The target is a RidA family protein from Gammaproteobacteria, and the binder is a nanobody (VHH) of 118 residues.

Target sequence: MFIKLVRNLVLLSSTLLFCSISTADSKIERKMYNPWEAEIGYSQVVIAGNNVYLSGIASDKATLEEQVREIYTLIQNTLKDNNLGMESIVKQVIYTTDIEAFKKLGKVRKEKFREGQYPSSTLVEVQRLYSPNHLVEIEVVAFKELTYQGINLVID

Starting binder sequence: QVQLVESGGGLVQAGGSLRLSCAASRSVFAISTMGWYRQAPGKQRELVADITDGGSTNYADSVKGRFTIARDNAKNTAYLQMNSLKPEDTAVYYCNAKVSGQPGGELWGQGTQVTVSS

Structure prediction before any mutation:
Amino acid sequence: MFIKLVRNLVLLSSTLLFCSISTADSKIERKMYNPWEAEIGYSQVVIAGNNVYLSGIASDKATLEEQVREIYTLIQNTLKDNNLGMESIVKQVIYTTDIEAFKKLGKVRKEKFREGQYPSSTLVEVQRLYSPNHLVEIEVVAFKELTYQGINLVID
Amino acid sequence: QVQLVESGGGLVQAGGSLRLSCAASRSVFAISTMGWYRQAPGKQRELVADITDGGSTNYADSVKGRFTIARDNAKNTAYLQMNSLKPEDTAVYYCNAKVSGQPGGELWGQGTQVTVSS
């Protein structure tokens, strides 16, 4: 009686394990928001496992300060569309045409982040961005955490 | 993907009115300017009216005082009220939206026919 029961438990275990493995190989998801993404050849959002990559975002506002504020709002909106908040950002790269002007905007760059939740960051000066009026462009990488009833799960 | 959904065109007698509507479908991006262009047969596409997200308006001289543009930023929707319509207003009307900060950053509607009979 015990040997038969143990054999059946082992068989059930093996079946569940195979089902789990087959669902773990998730595909790379690419999300396009605007028609020019396909025309040019990029995706605004790429999801690969728990990592969420945003293509650089720029702004047509008149001033550097306005561009920075708008860009972080657009990043926040894009993350929200993917069920994420600003706290999910683990890396940012800030490209600017005027690094000394950008350094003066420390308060502005922090407005959408909470203390203790600042991302890894690179700030660099470049000669120009895509459009002549773009003074700053920001790209981010976010990380999805899966939480189930108080347990943090990371799915590879 | 973001799309512009247009409505409100049609056939109307001279002196009549039409109201065009254009909604940007689910957009996470800022739309800085929305408006209409029109193209009559054999003519170049021309601006009719536009409106910024701050409410600043611009009108072609040929429509000033007859057309009114308005915008609901919460719905990403623009409206063109066309009053005192003339046969010269006959054209395909294209909604346009400028999306902030990306290369090639304009959206165009498929166009709405407006026909003003005498």
């Amino acid at each position: 009686m015990f040997i038969k029961l143990v054999r059946n438990l082992v068989l059930l275990s093996s079946t569940l394990l195979f089902c789990s493995i087959s669902t773990a190989d998730s595909k790379i998801e690419r999300k396009m928001y605007n028609p020019w993404e396909a025309e040019i050849g990029y995706s605004q959002v790429v999801i690969a496992g728990n990592n969420v990559y945003l293509s650089g975002i720029a702004s047509d506002k008149a001033t550097l300060e306005e561009q920075v504020r708008e860009i972080y709002t657009l990043i926040q909106n894009t993350l929200k569309d993917n069920n994420l908040g600003m706290e999910s950002i683990v890396k940012q790269v800030i490209y600017t045409t005027d690094i000394e002007a950008f350094k003066k905007l420390g308060k502005v760059r922090k407005e959408k982040f909470r203390e203790g939740q600042y991302p890894s960051s690179t700030l660099v000066e470049v000669q120009r961005l895509y459009s002549p009026n773009h003074l700053v462009e920001i790209e981010v990488v976010a990380f999805k955490e899966l939480t189930y009833q108080g347990i943090n799960l990371v799915i590879d | 993907q973001v799309q512009l959904v247009e409505s409100g065109g049609g056939l109307v007698q001279a002196g009549g009115s039409l109201r065009l509507s254009c909604a940007a479908s689910r957009s996470v991006f800022a739309i800085s300017t929305m408006g209409w262009y029109r193209q009559a047969p054999g003519k170049q596409r021309e601006l009719v009216a536009d409106i910024t997200d701050g409410g600043s308006t611009n009108y072609a001289d040929s429509v000033k005082g007859r057309f009114t543009i308005a915008r609901d930023n919460a719905k990403n929707t623009a409206y063109l009220q066309m009053n005192s319509l003339k046969p010269e207003d006959t054209a395909v009307y294209y909604c346009n939206a400028k999306v902030s900060g990306q290369p090639g950053g304009e959206l165009w509607g498929q166009g709405t026919q407006v026909t003003v009979s005498s």

Numbering is sequential along each chain and follows no antibody scheme. The site on the target combines an aromatic, largely nonpolar patch (Y33, P35, W36, I40 and Y130), a charged loop (D60 and K61) and a helical face (E70, L74, N77, T78 and D81). All structures and effects on binding described here are computed, not measured.

In the starting binder, CDR1 meets target Y33 and the helical face, while D53 in CDR2 forms a salt bridge with target K61. CDR3 covers target W36 and hydrogen-bonds to D60 and E70.

## Variant 1: S27V

The bottom line on S27V is poorer predicted binding. Binder S27, in CDR1, has no lasting contact with the target, and the valine variant cannot be placed reliably, so the contacts do not explain the loss. The parent sequence is unchanged.

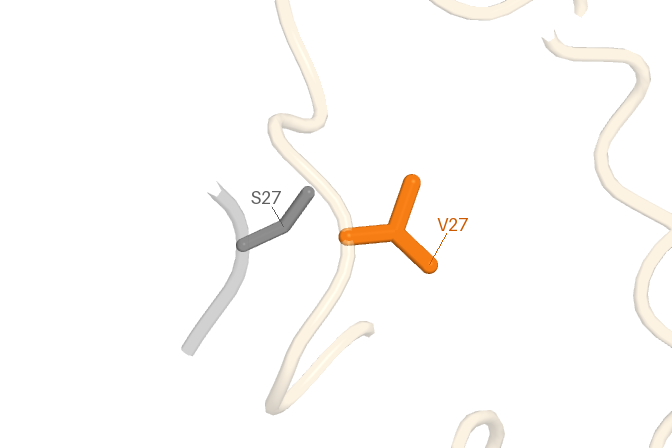
S27V is overlaid on the earlier pose, with the old side chain gray and the new one orange; target residues, blue in other close-ups, are too distant to appear. Here and below, any dashes link polar atoms that lie close in one sampled model; only those that persist from model to model count as bonds in the text.

## Variant 2: G101P

For G101P, the computed verdict is destabilizing for binding. The backbone of binder G101, in CDR3, hydrogen-bonds to target D60, whereas the proline variant has no dependable binding geometry. Proline lacks an amide hydrogen and restricts the backbone, and either property could disrupt that bond. Glycine stays.

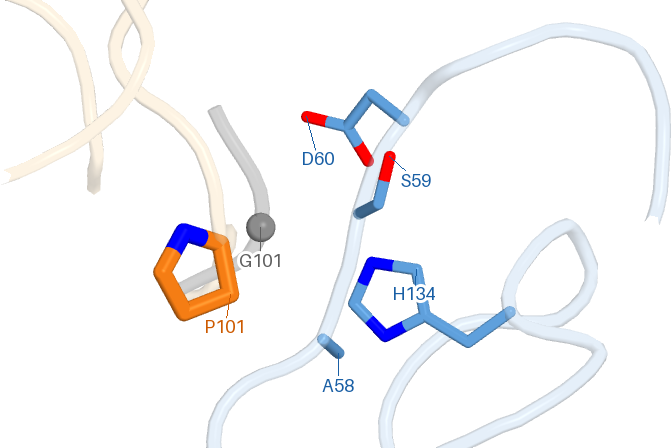
G101P is shown with target A58, S59, D60 and H134.

## Variant 3: A30S

A30S is predicted to make the binder superior to the parent sequence. In CDR1, A30 only grazes target E70 and L74, while serine hydrogen-bonds to E70. Binder Q102 also gains hydrogen bonds to target N34 and W36. A small hydroxyl group plausibly suits this position because it gives the carboxylate a partner with little added bulk. A30S is carried forward.

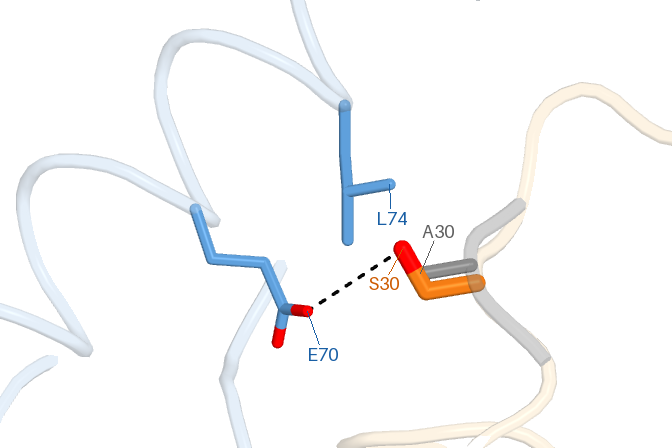
A30S is shown with target E70 and L74.

## Variant 4: S27V+F29V+I31F+Q102S

With S27V+F29V+I31F+Q102S, modelled binding is greatly enhanced. In CDR1, V27 now lies against target N77 and forms a backbone hydrogen bond to it, taking over contacts that binder V28 loses. F29V gives up packing against target Y33 and Q44 for marginal contact with N34 and L74. Binder position 31 has no steady contact before or after.

In CDR3, Q102S keeps contact with target W36 but drops the hydrogen bonds to N34 and W36. Binder R26 gains packing against target Y33 and recovers the D81 salt bridge seen in the starting design. CDR1 may be seated better overall, but no single mutation can take the credit, and S27V alone is unfavorable in the starting binder. All four enter the parent sequence.

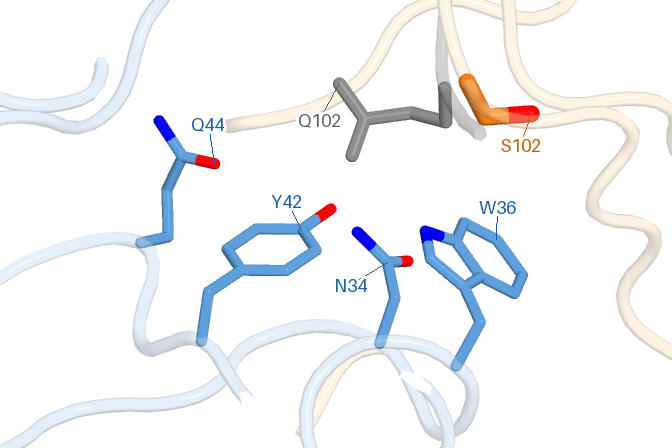
Q102S is shown with target N34, W36, Y42 and Q44.

## Variant 5: S100K

What S100K does to predicted binding is reduce it sharply. Binder S100, in CDR3, hydrogen-bonds to target E70 and the backbone of D60. The lysine variant yields no trustworthy complex. Although lysine could pair with an acid, it is probably too long to replace serine here, and nearby target K61 may repel it. Serine is retained.

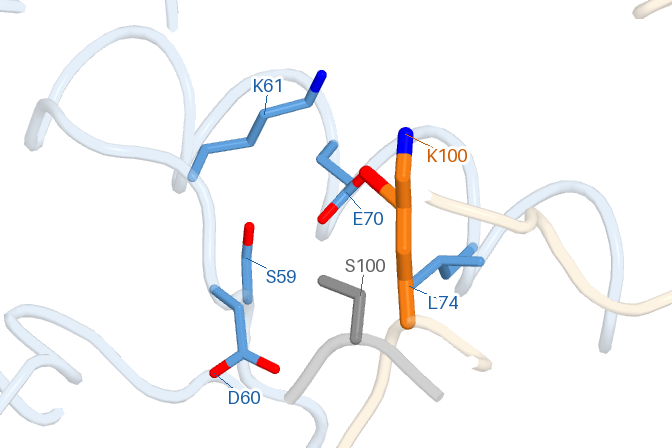
S100K is shown with target S59, D60, K61, E70 and L74.

## Variant 6: V28P+S30T+S32D+G105P

The computed binding call for V28P+S30T+S32D+G105P is a large loss. In the parent sequence, V28 rests against target Y33 and D81, and S30 against target E70 and L74. Binder S32 and G105 skim target D60 and W36, respectively. The variant's placement is uncertain. The prolines may distort their loops and the aspartate may repel D60, but these effects cannot be separated. None of the mutations is kept.

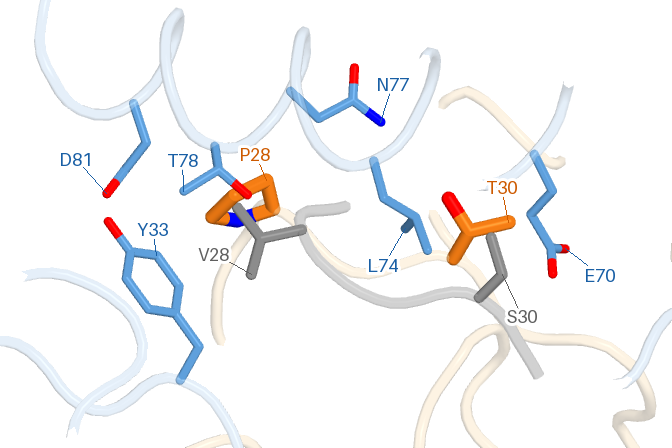
V28P and S30T are shown with target Y33, E70, L74, N77, T78 and D81.

## Variant 7: G105T

G105T is expected to make the binder far inferior to the parent sequence. In CDR3, threonine packs against target W36, which glycine only brushes. The added contact does not explain the loss; the loop may need a backbone shape that glycine adopts more easily. The mutation is dropped.

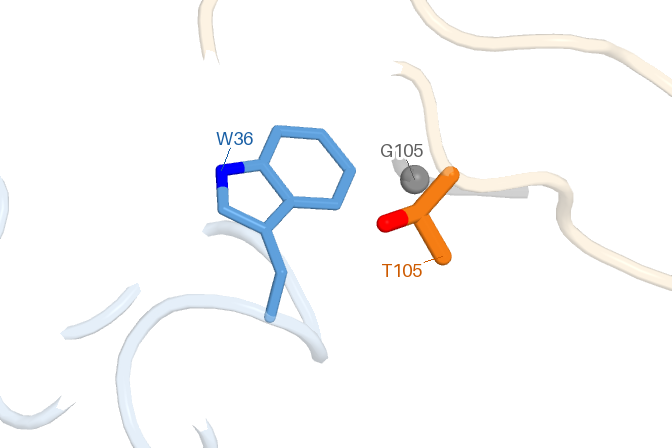
G105T is shown with target W36.

## Variant 8: R26K

In the R26K variant, predicted binding is enhanced. Like arginine, lysine at this CDR1 position lies against target Y33 and forms a salt bridge with D81, and it also packs against D81. Binder Q1 loses its contact with target Y33. The smaller charged group may fit more closely beside the aspartate. R26K joins the parent sequence.

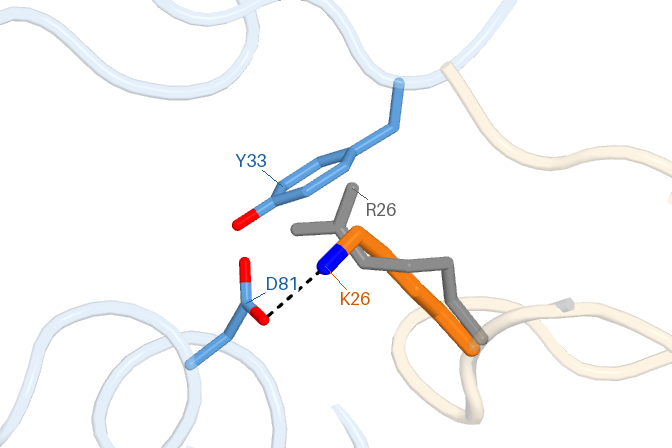
R26K is shown with target Y33 and D81.

## Variant 9: E106S

The bottom line on E106S is that computed binding is essentially unaffected. Glutamate and serine at this CDR3 position both make only glancing contact with target W36, which suggests that the charge matters little. The parent sequence keeps E106.

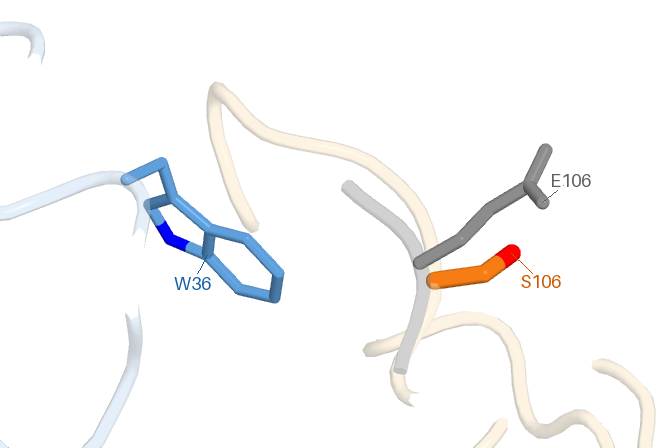
E106S is shown with target W36.

## Variant 10: V28I+V29F+S30A+S102W

For V28I+V29F+S30A+S102W, the predicted verdict is strongly destabilizing for binding. Beforehand, binder V28 sits against target Y33, T78 and D81, and binder S30 hydrogen-bonds to target E70. Binder V29 is peripheral, as is S102 beside target Y130 and H134. No reliable arrangement emerges for the variant. Removing the S30 hydroxyl while enlarging the other side chains may both cost a bond and crowd the interface, though no cause is isolated. The parent sequence stands.

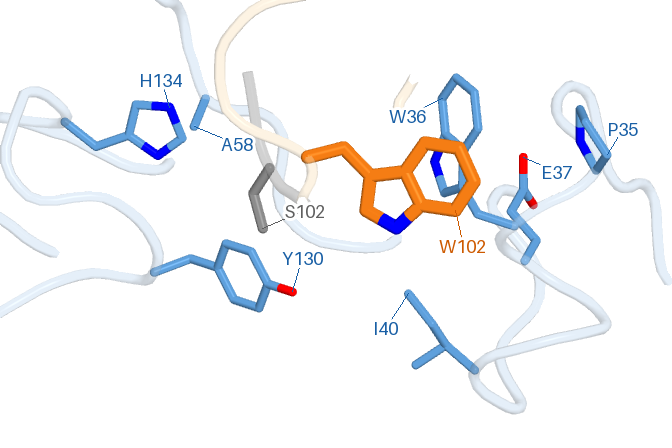
S102W is overlaid on the earlier pose, with target P35, W36, E37, I40, A58, Y130 and H134.

## Variant 11: L107F

L107F is predicted to leave the binder far inferior to the parent sequence. Binder L107, in CDR3, nestles against target P35 and W36, while the phenylalanine variant cannot be positioned with confidence. A larger, flat ring probably does not fit where the branched chain does. Leucine stays.

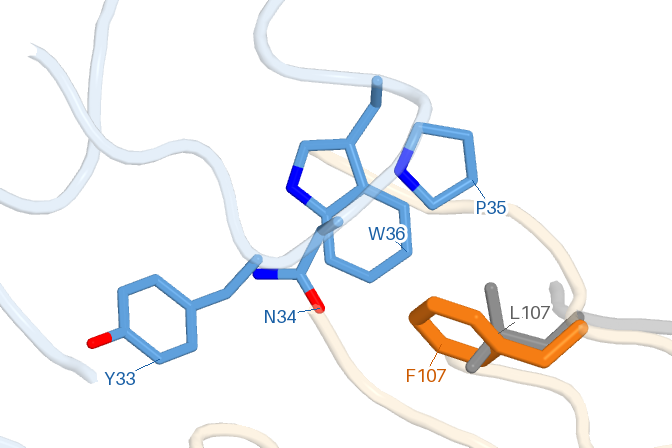
L107F is shown with target Y33, N34, P35 and W36.

## Variant 12: S32A

With S32A, modelled binding is greatly diminished. Binder S32, in CDR1, makes only slight contact with target D60, and the variant has no well-defined pose. So small a contact does not account for the loss, although the hydroxyl might help organize the loop. Serine is kept.

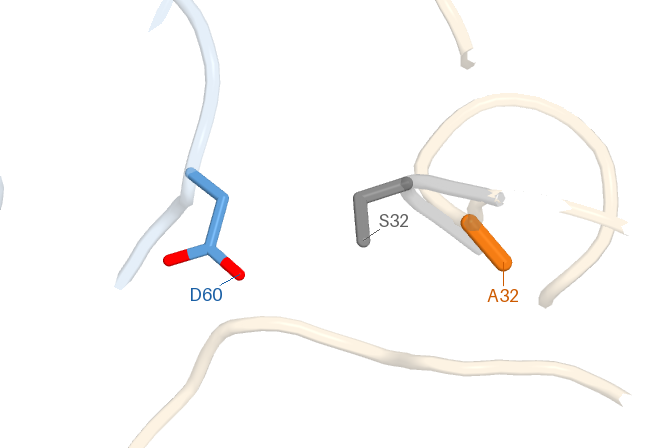
S32A is overlaid on the earlier pose, with target D60.

## Variant 13: V28L

What V28L does to expected binding is reduce it severely. Valine at this CDR1 position contacts target Y33, T78 and D81, and leucine exchanges T78 for N77. Binder K26 also loses its packing against target Y33 and D81, along with its salt bridge. The longer side chain appears to displace its neighbor. V28 is retained.

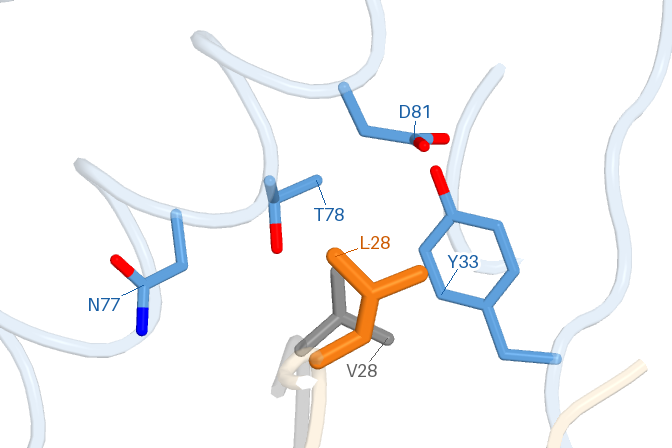
V28L is shown with target Y33, N77, T78 and D81.

## Variant 14: G105W

The predicted binding call for G105W is a large loss. Where glycine scarcely reaches target W36, tryptophan packs against both W36 and E39, but binder P103 loses its packing against target W36 and I40. Since threonine also fares badly here, a side chain at this position probably disturbs how CDR3 sits. Glycine remains.

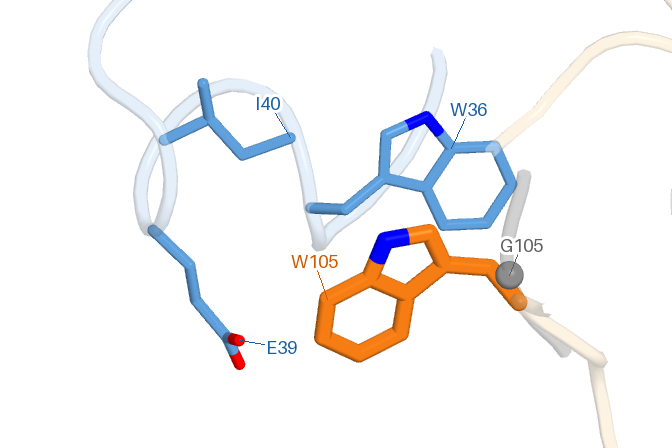
G105W is shown with target W36, E39 and I40.

## Variant 15: V99Y

The bottom line on V99Y is much poorer computed binding. Binder V99, in CDR3, lies against target W36, and the tyrosine variant gives no credible bound structure. The space beside W36 is probably too small for the ring. The mutation is not kept.

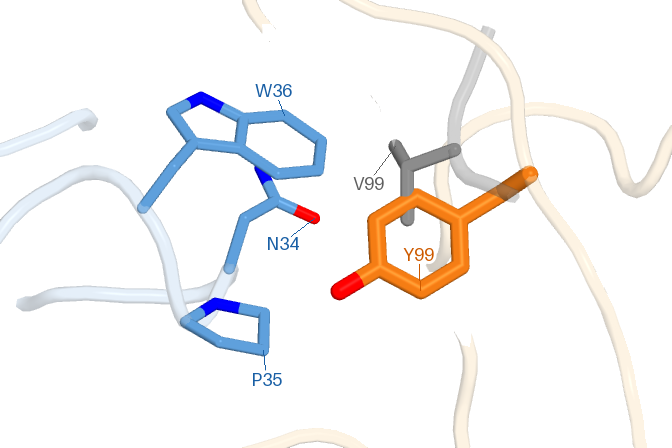
V99Y is shown with target N34, P35 and W36.

## Final design and target preferences

The best design is variant 8, which carries R26K+S27V+F29V+A30S+I31F+Q102S. It is predicted to bind far better than the starting binder, and its interface is modelled with confidence.

Final binder sequence: QVQLVESGGGLVQAGGSLRLSCAASKVVVSFSTMGWYRQAPGKQRELVADITDGGSTNYADSVKGRFTIARDNAKNTAYLQMNSLKPEDTAVYYCNAKVSGSPGGELWGQGTQVTVSS

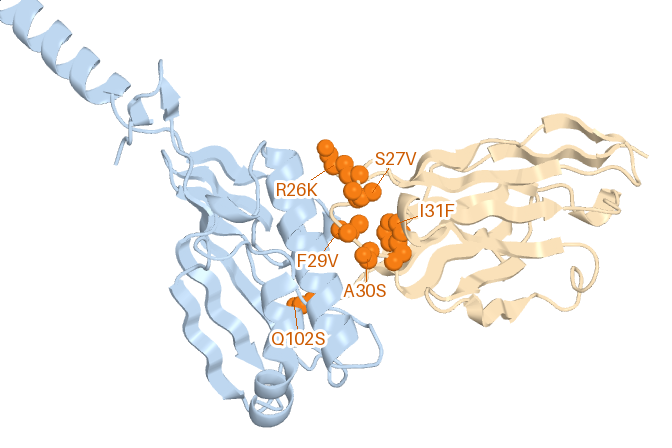
The final complex is shown with the target pale blue, the binder pale orange and the side chains that differ from the start as orange spheres.

Along the target's helical face, the predictions favor a binder with lysine at 26 to pair with D81, a compact valine at 28 against Y33, T78 and D81, and serine at 30 to hydrogen-bond to E70. Binder V2 and V27 add backbone hydrogen bonds to target Y33 and N77, respectively, although V27 is favored only alongside other mutations.

At the charged loop, the favored binder keeps the acidic D53 opposite target K61, and the small S100 and G101 against target D60. Around target W36, it uses the modest nonpolar side chains of V99, P103 and L107. The predictions argue against enlarging binder positions 28, 99, 100 or 107, replacing the glycines at 101 or 105, or removing the hydroxyl at 32. Overall, they favor compact side chains and well-placed polar groups over added bulk, even when that bulk makes new contacts.